# Editing a nanobody against a putative pre-16S rRNA nuclease

The target is a putative pre-16S rRNA nuclease from Bacteroidota.

Target sequence: MAKVLALDIGGRRTGMAETDPLAMMAFPLKTVDTGSLMAVLEEYVATEGTQTIVIGKPSIATDSTEIIDLWAAKIHKRWPIIEIVFVDEDFTSKEASQMLIMGGMKKSKRKEKGTLDKVAASLILERYLAMH

Starting nanobody, numbered sequentially along the chain: QLQLVETGGGLVKPGGSLRLSCVVSGFPIIIMYVAWVRQAPGKELEWVSDISAFRGITYYADSVKGRFTISTDNAKNTLYLQMSSLKPEDTAVYYCARSLSPRTLNLDYWGQGTQVTVSS

Computed backbone of the complex, before any changes:
């Protein structure tokens, strides 16, 4: 079996999360510059044999909706055999922040670039797992 | 830009059939969940059917199950709804839309709709 990969694609940074090999639990993976995303995906997909990529999308069209759709089409063109699934990402950044506060993470650590992005990606992936 | 355009509506007698088409442009239908939804005059929007174009997995509302068939032609980037055994209560404007989750009205893009009228 292959891990399911989730992406929280932003204009500057992309949060990444992955499942265990049995697709039962979601874990934050890392945050990368969106400009490096294709290179990161090339290595990840080749290493993990990825079959499914989950991409978070707002339910209401925003400025970020076009960027997300452009990336989804680009990923599909590169790996036509990989299933791409959109998942509602509404309020995942707020949920990620609240989870870290309740877990006792210091404010300075929560404000580090990329911390919220990869946690939000894991929430997107949890939403996917709950529906599938 | 993602655009969806519905065609194929019209007037049909009870028991008749129609086939609706939805041409998708600007985005590959194969990486979409695509849905048919409808709205009768004065009524709430109703989810009718959707399909995962990638997997070919289909879902139907109880009110249309066994009478309607959803399908895609991924090479033509087109969604279809074959409607059979039509009833007056099927009268509505039918929309195709991109869905963010199956069996819901969580839709981010939809077309301008096509009128279906079932009347003696």
């Amino acid at each position: 079996m292959a891990k399911v990969l989730a992406l929280d694609i932003g204009g500057r940074r992309t949060g990444m999360a992955e499942t265990d090999p049995l697709a039962m639990m979601a874990f934050p993976l890392k945050t990368v510059d969106t400009g490096s995303l294709m290179a990161v995906l090339e290595e990840y997909v080749a290493t993990e044999g990825t079959q499914t990529i989950v991409i978070g999308k707002p339910s209401i069209a925003t400025d970020s909706t076009e960027i997300i759709d452009l990336w989804a089409a680009k990923i599909h063109k590169r790996w036509p055999i990989i299933e791409i699934v959109f998942v509602d990402e509404d309020f995942t950044s707020k949920e990620a922040s609240q989870m870290l506060i309740m877990g006792g993470m210091k404010k300075s650590k929560r404000k580090e670039k990329g911390t919220l992005d990869k946690v939000a990606a894991s929430l997107i992936l949890e939403r996917y797992l709950a529906m599938h | 830009q993602l655009q969806l355009v519905e065609t194929g509506g019209g007037l049909v007698k009870p028991g008749g059939s129609l086939r609706l088409s939805c041409v998708v442009s600007g985005f590959p239908i194969i990486i979409m969940y695509v849905a048919w939804v409808r709205q009768a005059p004065g009524k709430e929007l109703e989810w009718v059917s959707d399909i995962s174009a990638f997997r070919g997995i289909t879902y139907y509302a109880d009110s249309v199950k066994g009478r309607f068939t959803i399908s895609t032609d991924n090479a033509k980037n087109t969604l279809y709804l074959q409607m059979s055994s039509l009833k007056p209560e099927d009268t509505a404007v039918y929309y195709c839309a991109r869905s963010l989750s199956p069996r819901t009205l969580n839709l981010d893009y939809w077309g301008q709709g096509t009128q279906v009228t079932v009347s003696s």

All structures and binding effects here are model predictions, and experiments might show something different.

## Round 1: Tyr33 to Arg, Arg98 to Gly, Leu107 to Gln

Q: Is a binder with Tyr33 to Arg, Arg98 to Gly and Leu107 to Gln an improvement over the starting design, our first reference?

A: No, it is predicted to be a large step backward. In the reference, Tyr33 in CDR1 hydrogen-bonds to target His132. In CDR3, Arg98 forms a salt bridge with target Asp69, despite the like charge of target Lys57 nearby, and Leu107 grazes target Ser59. The variant cannot be placed reliably. Losing the polar contacts may matter, but no single edit can be blamed.

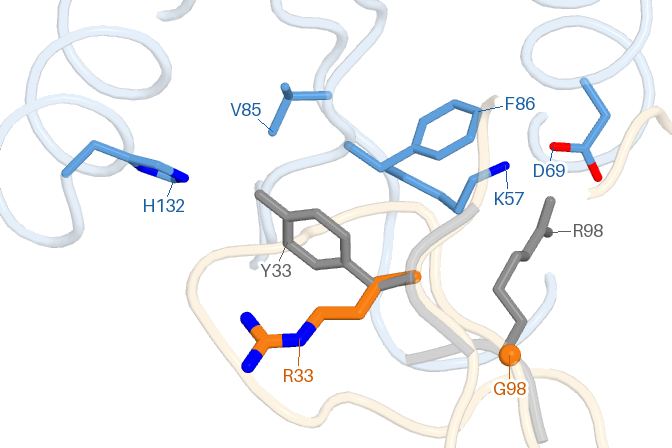
Arg98 to Gly and Tyr33 to Arg overlaid on the reference pose, with old side chains gray, new ones orange, and target Lys57, Asp69, Val85, Phe86 and His132 blue. These views use one predicted model apiece and draw its polar contacts as dashes; a bond that most other predictions lack is treated as absent in the text.

## Round 2: Phe54 to Asn

Q: Does Phe54 to Asn disrupt the binder's association with the target?

A: Yes, predicted association is severely disrupted. Phe54 in CDR2 rests against target Ile81, Ile82 and Glu83, and with Asn no dependable binding pose emerges. A small polar amide probably cannot cover this largely hydrophobic patch as the ring does.

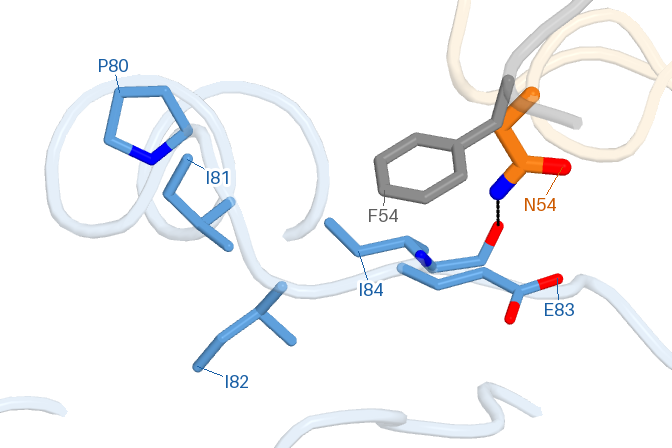
Phe54 to Asn beside target Pro80 through Ile84.

## Round 3: Leu107 to Phe

Q: Does the binder edit Leu107 to Phe weaken binding?

A: Yes, it is predicted to. Leu107 only brushes target Ser59, and the variant's placement is uncertain, so the contacts do not explain the loss. The bulkier ring might disturb the shape of CDR3.

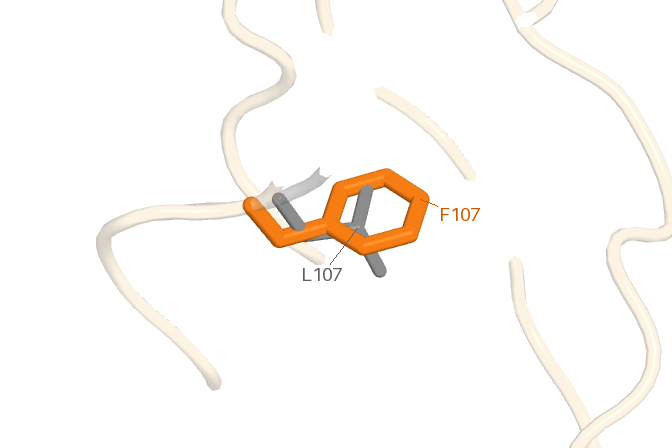
Leu107 to Phe, with no target residue close enough to draw.

## Round 4: Tyr33 to Trp

Q: Is the Tyr33 to Trp binder an improvement over the reference?

A: No, modelled binding takes a step backward. Tyr33 hydrogen-bonds to target His132, while the Trp variant has no trustworthy pose. Trp is still aromatic, but it is larger and lacks the hydroxyl, so it may be unable to reproduce that bond.

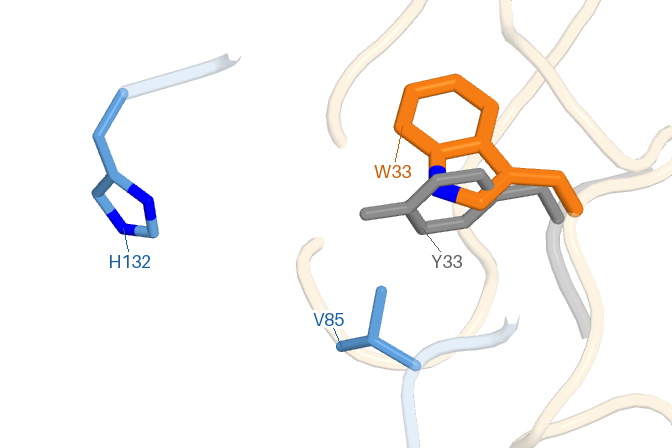
Tyr33 to Trp near target Val85 and His132.

## Round 5: Pro102 to Ile

Q: Does Pro102 to Ile disrupt the binder's association with the target?

A: No, association is predicted to be promoted, and this variant becomes the reference. Neither residue at this CDR3 position holds a consistent target contact here, so direct contacts do not account for the gain. Proline restricts the backbone, and replacing it may let the loop take a more suitable shape.

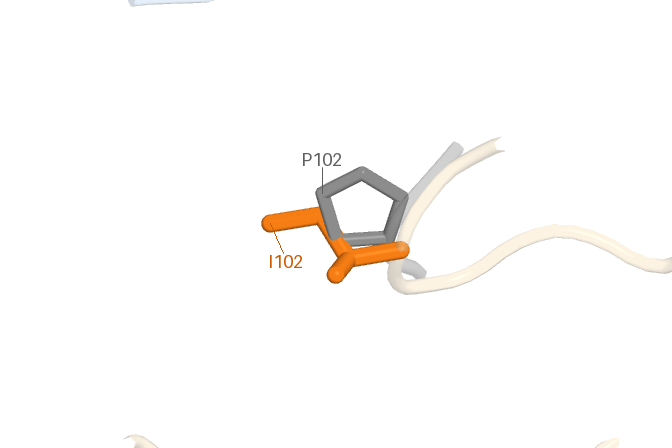
Pro102 to Ile, with no target residue within drawing range.

## Round 6: Phe54 to Leu, Asp108 to Arg, Tyr109 to Ala

Q: Do the binder edits Phe54 to Leu, Asp108 to Arg and Tyr109 to Ala weaken binding?

A: Yes, predicted binding falls sharply, leaving no reliable pose. The edits remove the ring lying against target Ile81 through Glu83, reverse the charge that pairs with target Lys57, and cut back the side chain touching target Ala61 and Thr65. Both lost packing and charge repulsion are plausible causes, but their shares cannot be separated.

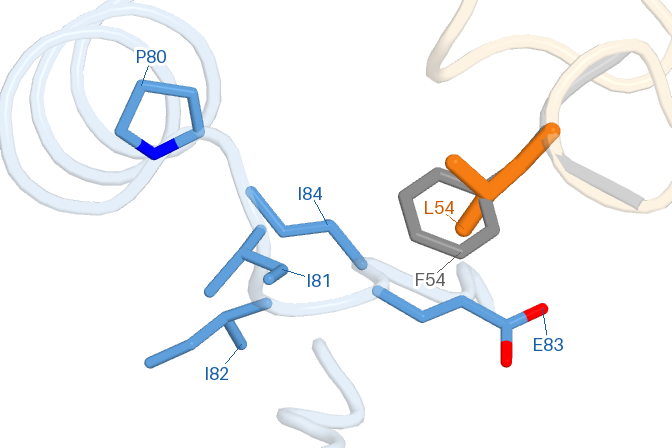
Phe54 to Leu overlaid on the reference pose, with target Pro80 through Ile84.

## Round 7: Phe27 to Tyr

Q: Does the Phe27 to Tyr binder improve on the reference?

A: No, it is computed to be on par, and the edit is not kept. Phe27 in CDR1 lies against target Asp69, Ala72 and Phe86. Tyr keeps only Asp69 and adds a hydrogen bond to its backbone. Elsewhere, binder Ile31 loses target Ile84, and binder Asp108 loses its salt bridge to target Lys57. The gain and losses seem to cancel.

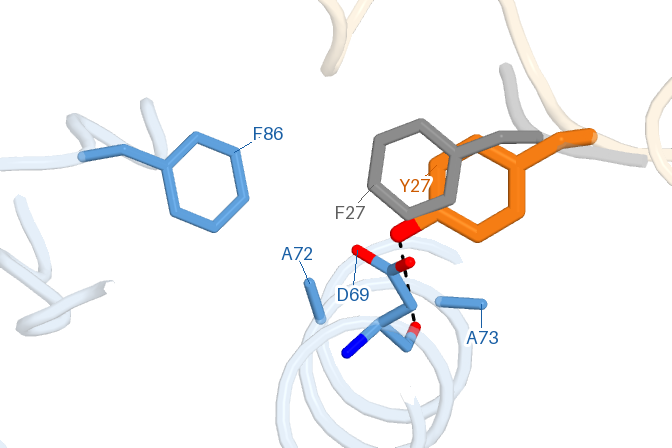
Phe27 to Tyr among target Asp69, Ala72, Ala73 and Phe86.

## Round 8: Ile102 to Pro, Thr104 to Gly, Asn106 to Leu

Q: Do Ile102 to Pro, Thr104 to Gly and Asn106 to Leu disrupt the binder's association?

A: Yes, modelled association suffers. Leu106 sits against target Ser59 and Asp88, which Asn106 only skims in the reference. Pro102 gains a faint touch on target Met131, and position 104 has no lasting contact either way. The added contact therefore does not explain the result. The returning proline is a suspect, given round 5, but is not isolated here.

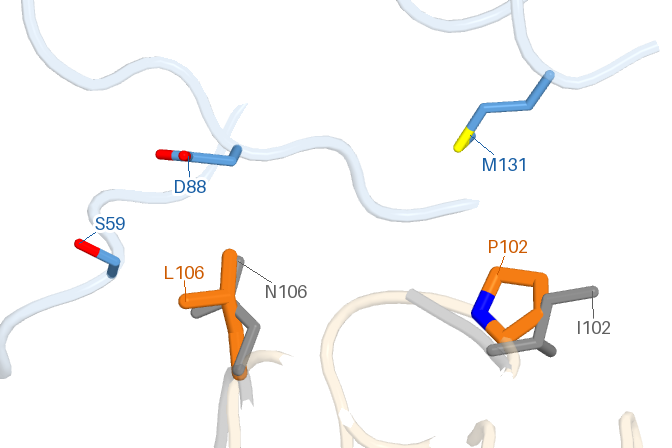
Asn106 to Leu and Ile102 to Pro with target Ser59, Asp88 and Met131.

## Round 9: Ser101 to Gly

Q: Does the binder edit Ser101 to Gly weaken binding?

A: No, it strengthens predicted binding and joins the reference. Ser101 grazes target Met131, and Gly adds only a light touch on target Phe86. The larger changes are elsewhere: binder Arg98 settles against target Lys57 and Phe86, and binder Leu100 gains a backbone-to-backbone hydrogen bond with target Asp88, although binder Phe27 loses target Ala72. Glycine's small size and flexibility probably let CDR3 lie closer.

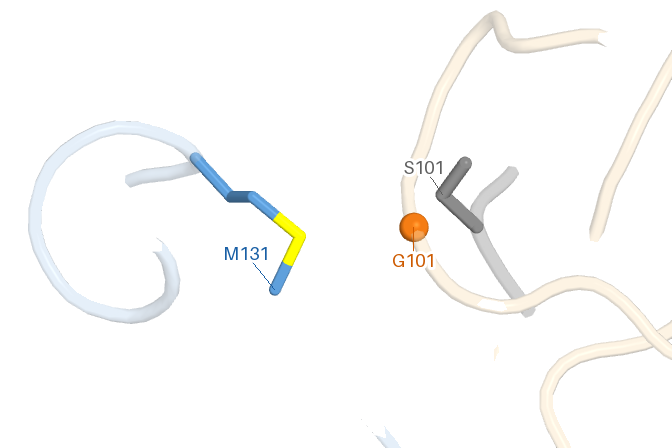
Ser101 to Gly near target Met131.

## Round 10: Ile31 to Tyr, Phe54 to Trp, Arg98 to Leu

Q: Is a binder with Ile31 to Tyr, Phe54 to Trp and Arg98 to Leu an improvement?

A: No, it is predicted to be far worse, and its position on the target is unresolved. In the reference, Ile31 nestles among target Ala72, His76 and Ile84, and Phe54 covers target Ile81 through Glu83. Larger rings may crowd both sites, while Leu98 cannot form the salt bridge to target Asp69. Any of the three could contribute.

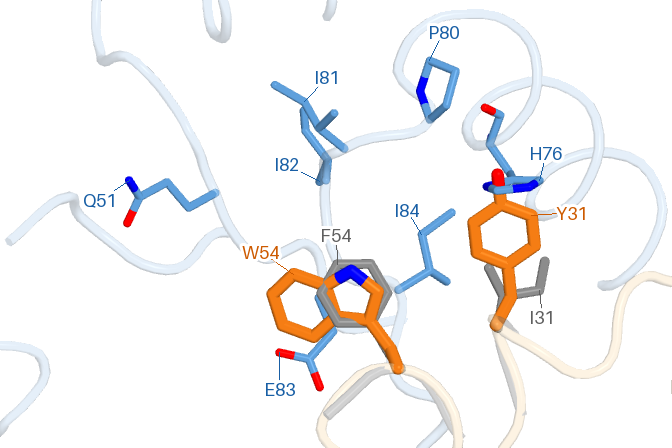
Ile31 to Tyr and Phe54 to Trp overlaid on the reference pose, with target Gln51, His76 and Pro80 through Ile84.

## Round 11: Ile30 to Ser, Met32 to Gly, Val34 to Trp

Q: Do Ile30 to Ser, Met32 to Gly and Val34 to Trp disrupt the binder's association?

A: No, computed association is promoted, and all three CDR1 edits enter the reference. Ser30 hydrogen-bonds to target His76, which Ile30 only brushes. Met32 has no stable contact, whereas Gly32 bonds through its backbone to the backbone of target Ile84. Neither Val34 nor Trp34 steadily engages the target.

Binder Ile31 also reaches target Phe86, and binder Ser52 and Arg55 gain hydrogen bonds to target Glu83 and Thr52, respectively. Binder Arg98 stops leaning on target Lys57. CDR1 appears to fit the target strand better, though the credit belongs to the set.

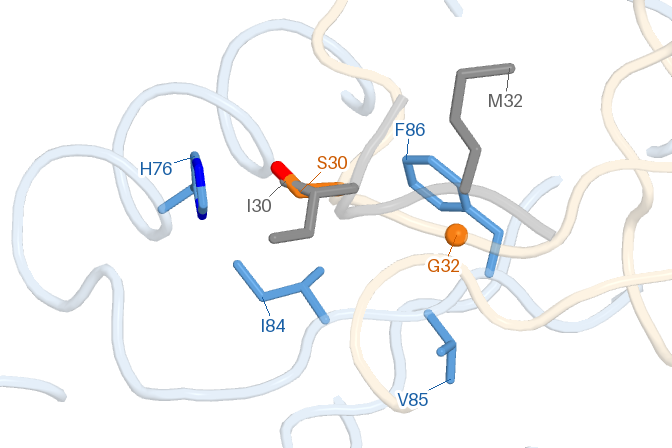
Met32 to Gly and Ile30 to Ser with target His76, Ile84, Val85 and Phe86.

## Round 12: Gly101 to Leu

Q: Does the binder edit Gly101 to Leu weaken binding?

A: Yes, binding is expected to weaken. Leu presses on target Met131, where Gly makes only slight contact. Binder Arg98 moves back against the like-charged target Lys57, and binder Arg55 loses its bond to target Thr52. Since Gly outperforms both Ser and Leu, room or flexibility seems to matter more here than side-chain contact.

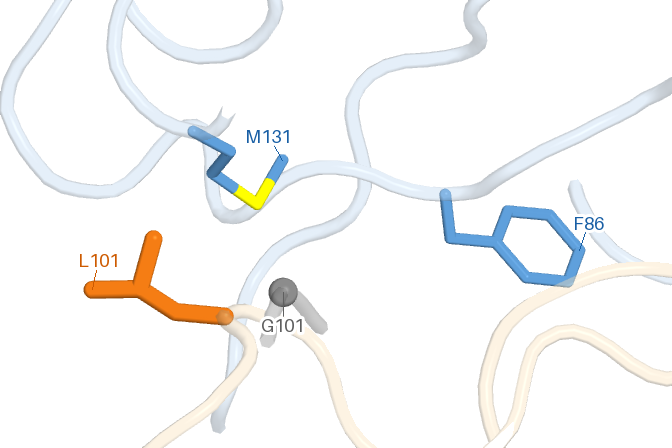
Gly101 to Leu near target Phe86 and Met131.

## Round 13: Pro28 to Ser

Q: Is the Pro28 to Ser binder an improvement over the reference?

A: No, predicted binding is on par, so Pro28 stays. Both residues at this CDR1 position just reach target His76. Binder Ser30 loses its hydrogen bond to that histidine, and binder Tyr109 loses target Ala61, which suggests that neither contact is essential.

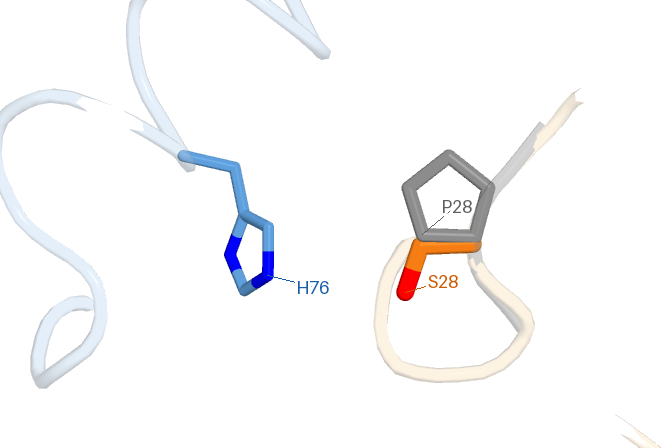
Pro28 to Ser beside target His76.

## Round 14: Tyr109 to Lys

Q: Does Tyr109 to Lys disrupt the binder's association with the target?

A: No, modelled association is essentially unaffected, and the reference stands. Tyr109 in CDR3 rests on target Ala61, while Lys finds no steady partner. Binder Asp108 gains packing against target Lys57, which may compensate, or the ring may simply contribute little.

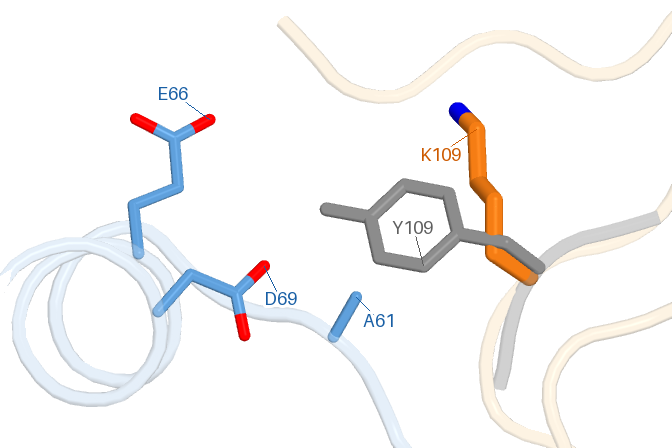
Tyr109 to Lys with target Ala61, Glu66 and Asp69.

## Round 15: Ile102 to Val

Q: Does the binder edit Ile102 to Val weaken binding?

A: No, predicted binding looks unaffected, and Ile is retained. In the current reference, Ile102 lies against target Met131. Val does the same, and binder Tyr33 gains packing with target His132. Either branched hydrophobic residue appears to suit the nonpolar methionine.

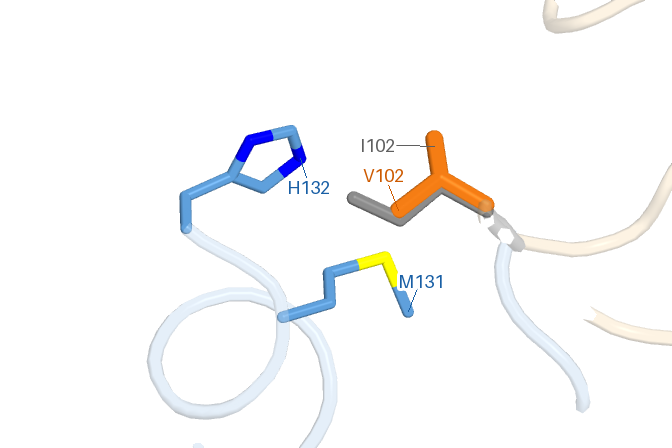
Ile102 to Val near target Met131 and His132.

## Round 16: Tyr59 to Leu

Q: Does the Tyr59 to Leu binder improve on the reference?

A: No, it is computed to be about level and is not adopted. Tyr59 in CDR2 only skims target His132, and Leu makes no persistent contact. So marginal a touch probably adds little.

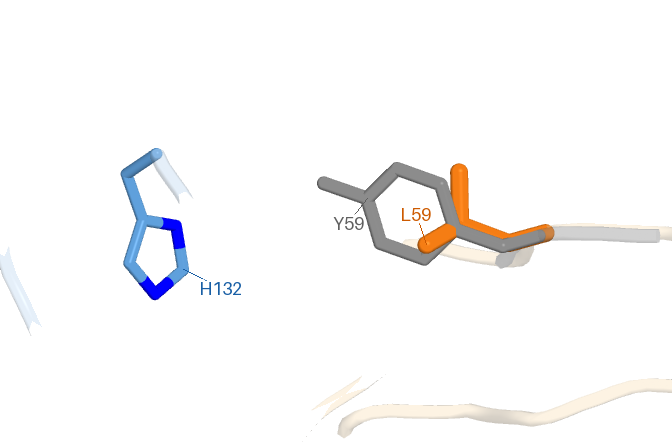
Tyr59 to Leu near target His132.

## Round 17: Ile102 to Pro

Q: Does Ile102 to Pro on its own disrupt the binder's association?

A: Yes, predicted association is disrupted, so Ile102 stays. Pro still meets target Met131, but hydrogen bonds disappear between binder Ser52 and target Glu83, binder Arg55 and target Thr52, and the backbones of binder Leu100 and target Asp88. Proline's rigidity may shift how the binder sits, which fits rounds 5 and 8 and the tolerance for Val.

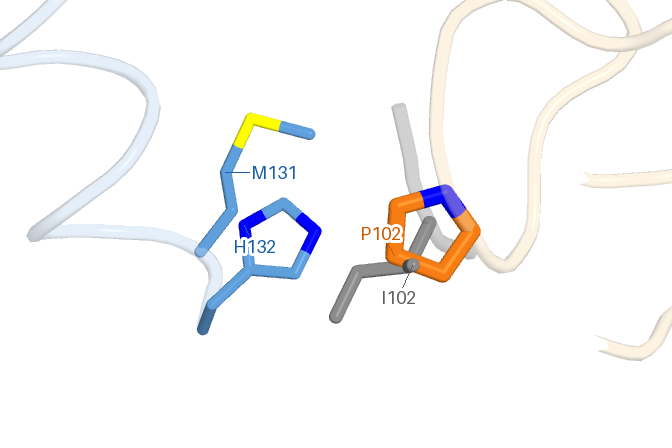
Ile102 to Pro near target Met131 and His132.

## The final design

The overall best is the round 11 design, which is predicted to bind far better than the start and has a confidently modelled interface. It carries Ile30 to Ser, Met32 to Gly, Val34 to Trp, Ser101 to Gly and Pro102 to Ile.

Final sequence: QLQLVETGGGLVKPGGSLRLSCVVSGFPISIGYWAWVRQAPGKELEWVSDISAFRGITYYADSVKGRFTISTDNAKNTLYLQMSSLKPEDTAVYYCARSLGIRTLNLDYWGQGTQVTVSS

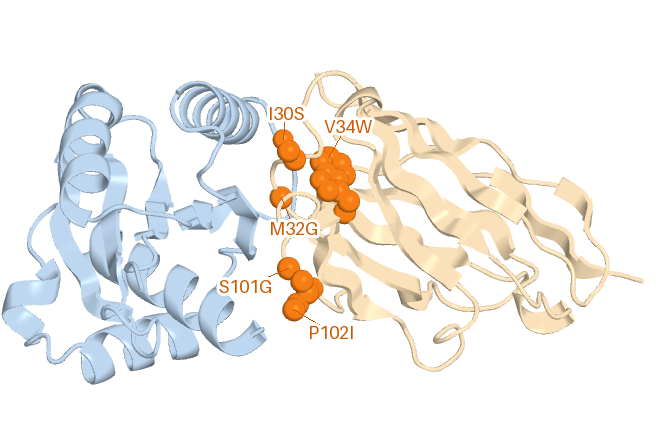
The final complex, with the target pale blue, the binder pale orange, and side chains that differ from the start as orange spheres.

## What this target wants from a binder

The predictions favor a binder that lies closely along target Ile81 through Asp88. Hydrophobic contact comes from binder Phe27, Ile31, Phe54 and Leu100, with the clearest evidence for Phe54. Binder Gly32 and Leu100 add backbone hydrogen bonds to target Ile84 and Asp88.

Around this core, the favored design pairs binder Arg55 with target Glu83, binder Arg98 with target Asp69, and binder Asp108 with target Lys57, though none of these charges is edited alone. Binder Tyr33 supplies a hydrogen bond to target His132.

Loop shape appears to matter too. The predictions favor Gly at binder position 101, Ile or Val at 102, and Ser30, Gly32 and Trp34 as a group. Binder positions 27, 28, 59 and 109 tolerate the single edits tried, without gain.

They disfavor Asn at binder position 54, Pro at 102, and the added bulk of Trp33, Leu101 or Phe107. Combinations that remove Arg98 or reverse the charge of Asp108 also fare very poorly. Extra side-chain contact alone does not ensure better predicted binding to this target.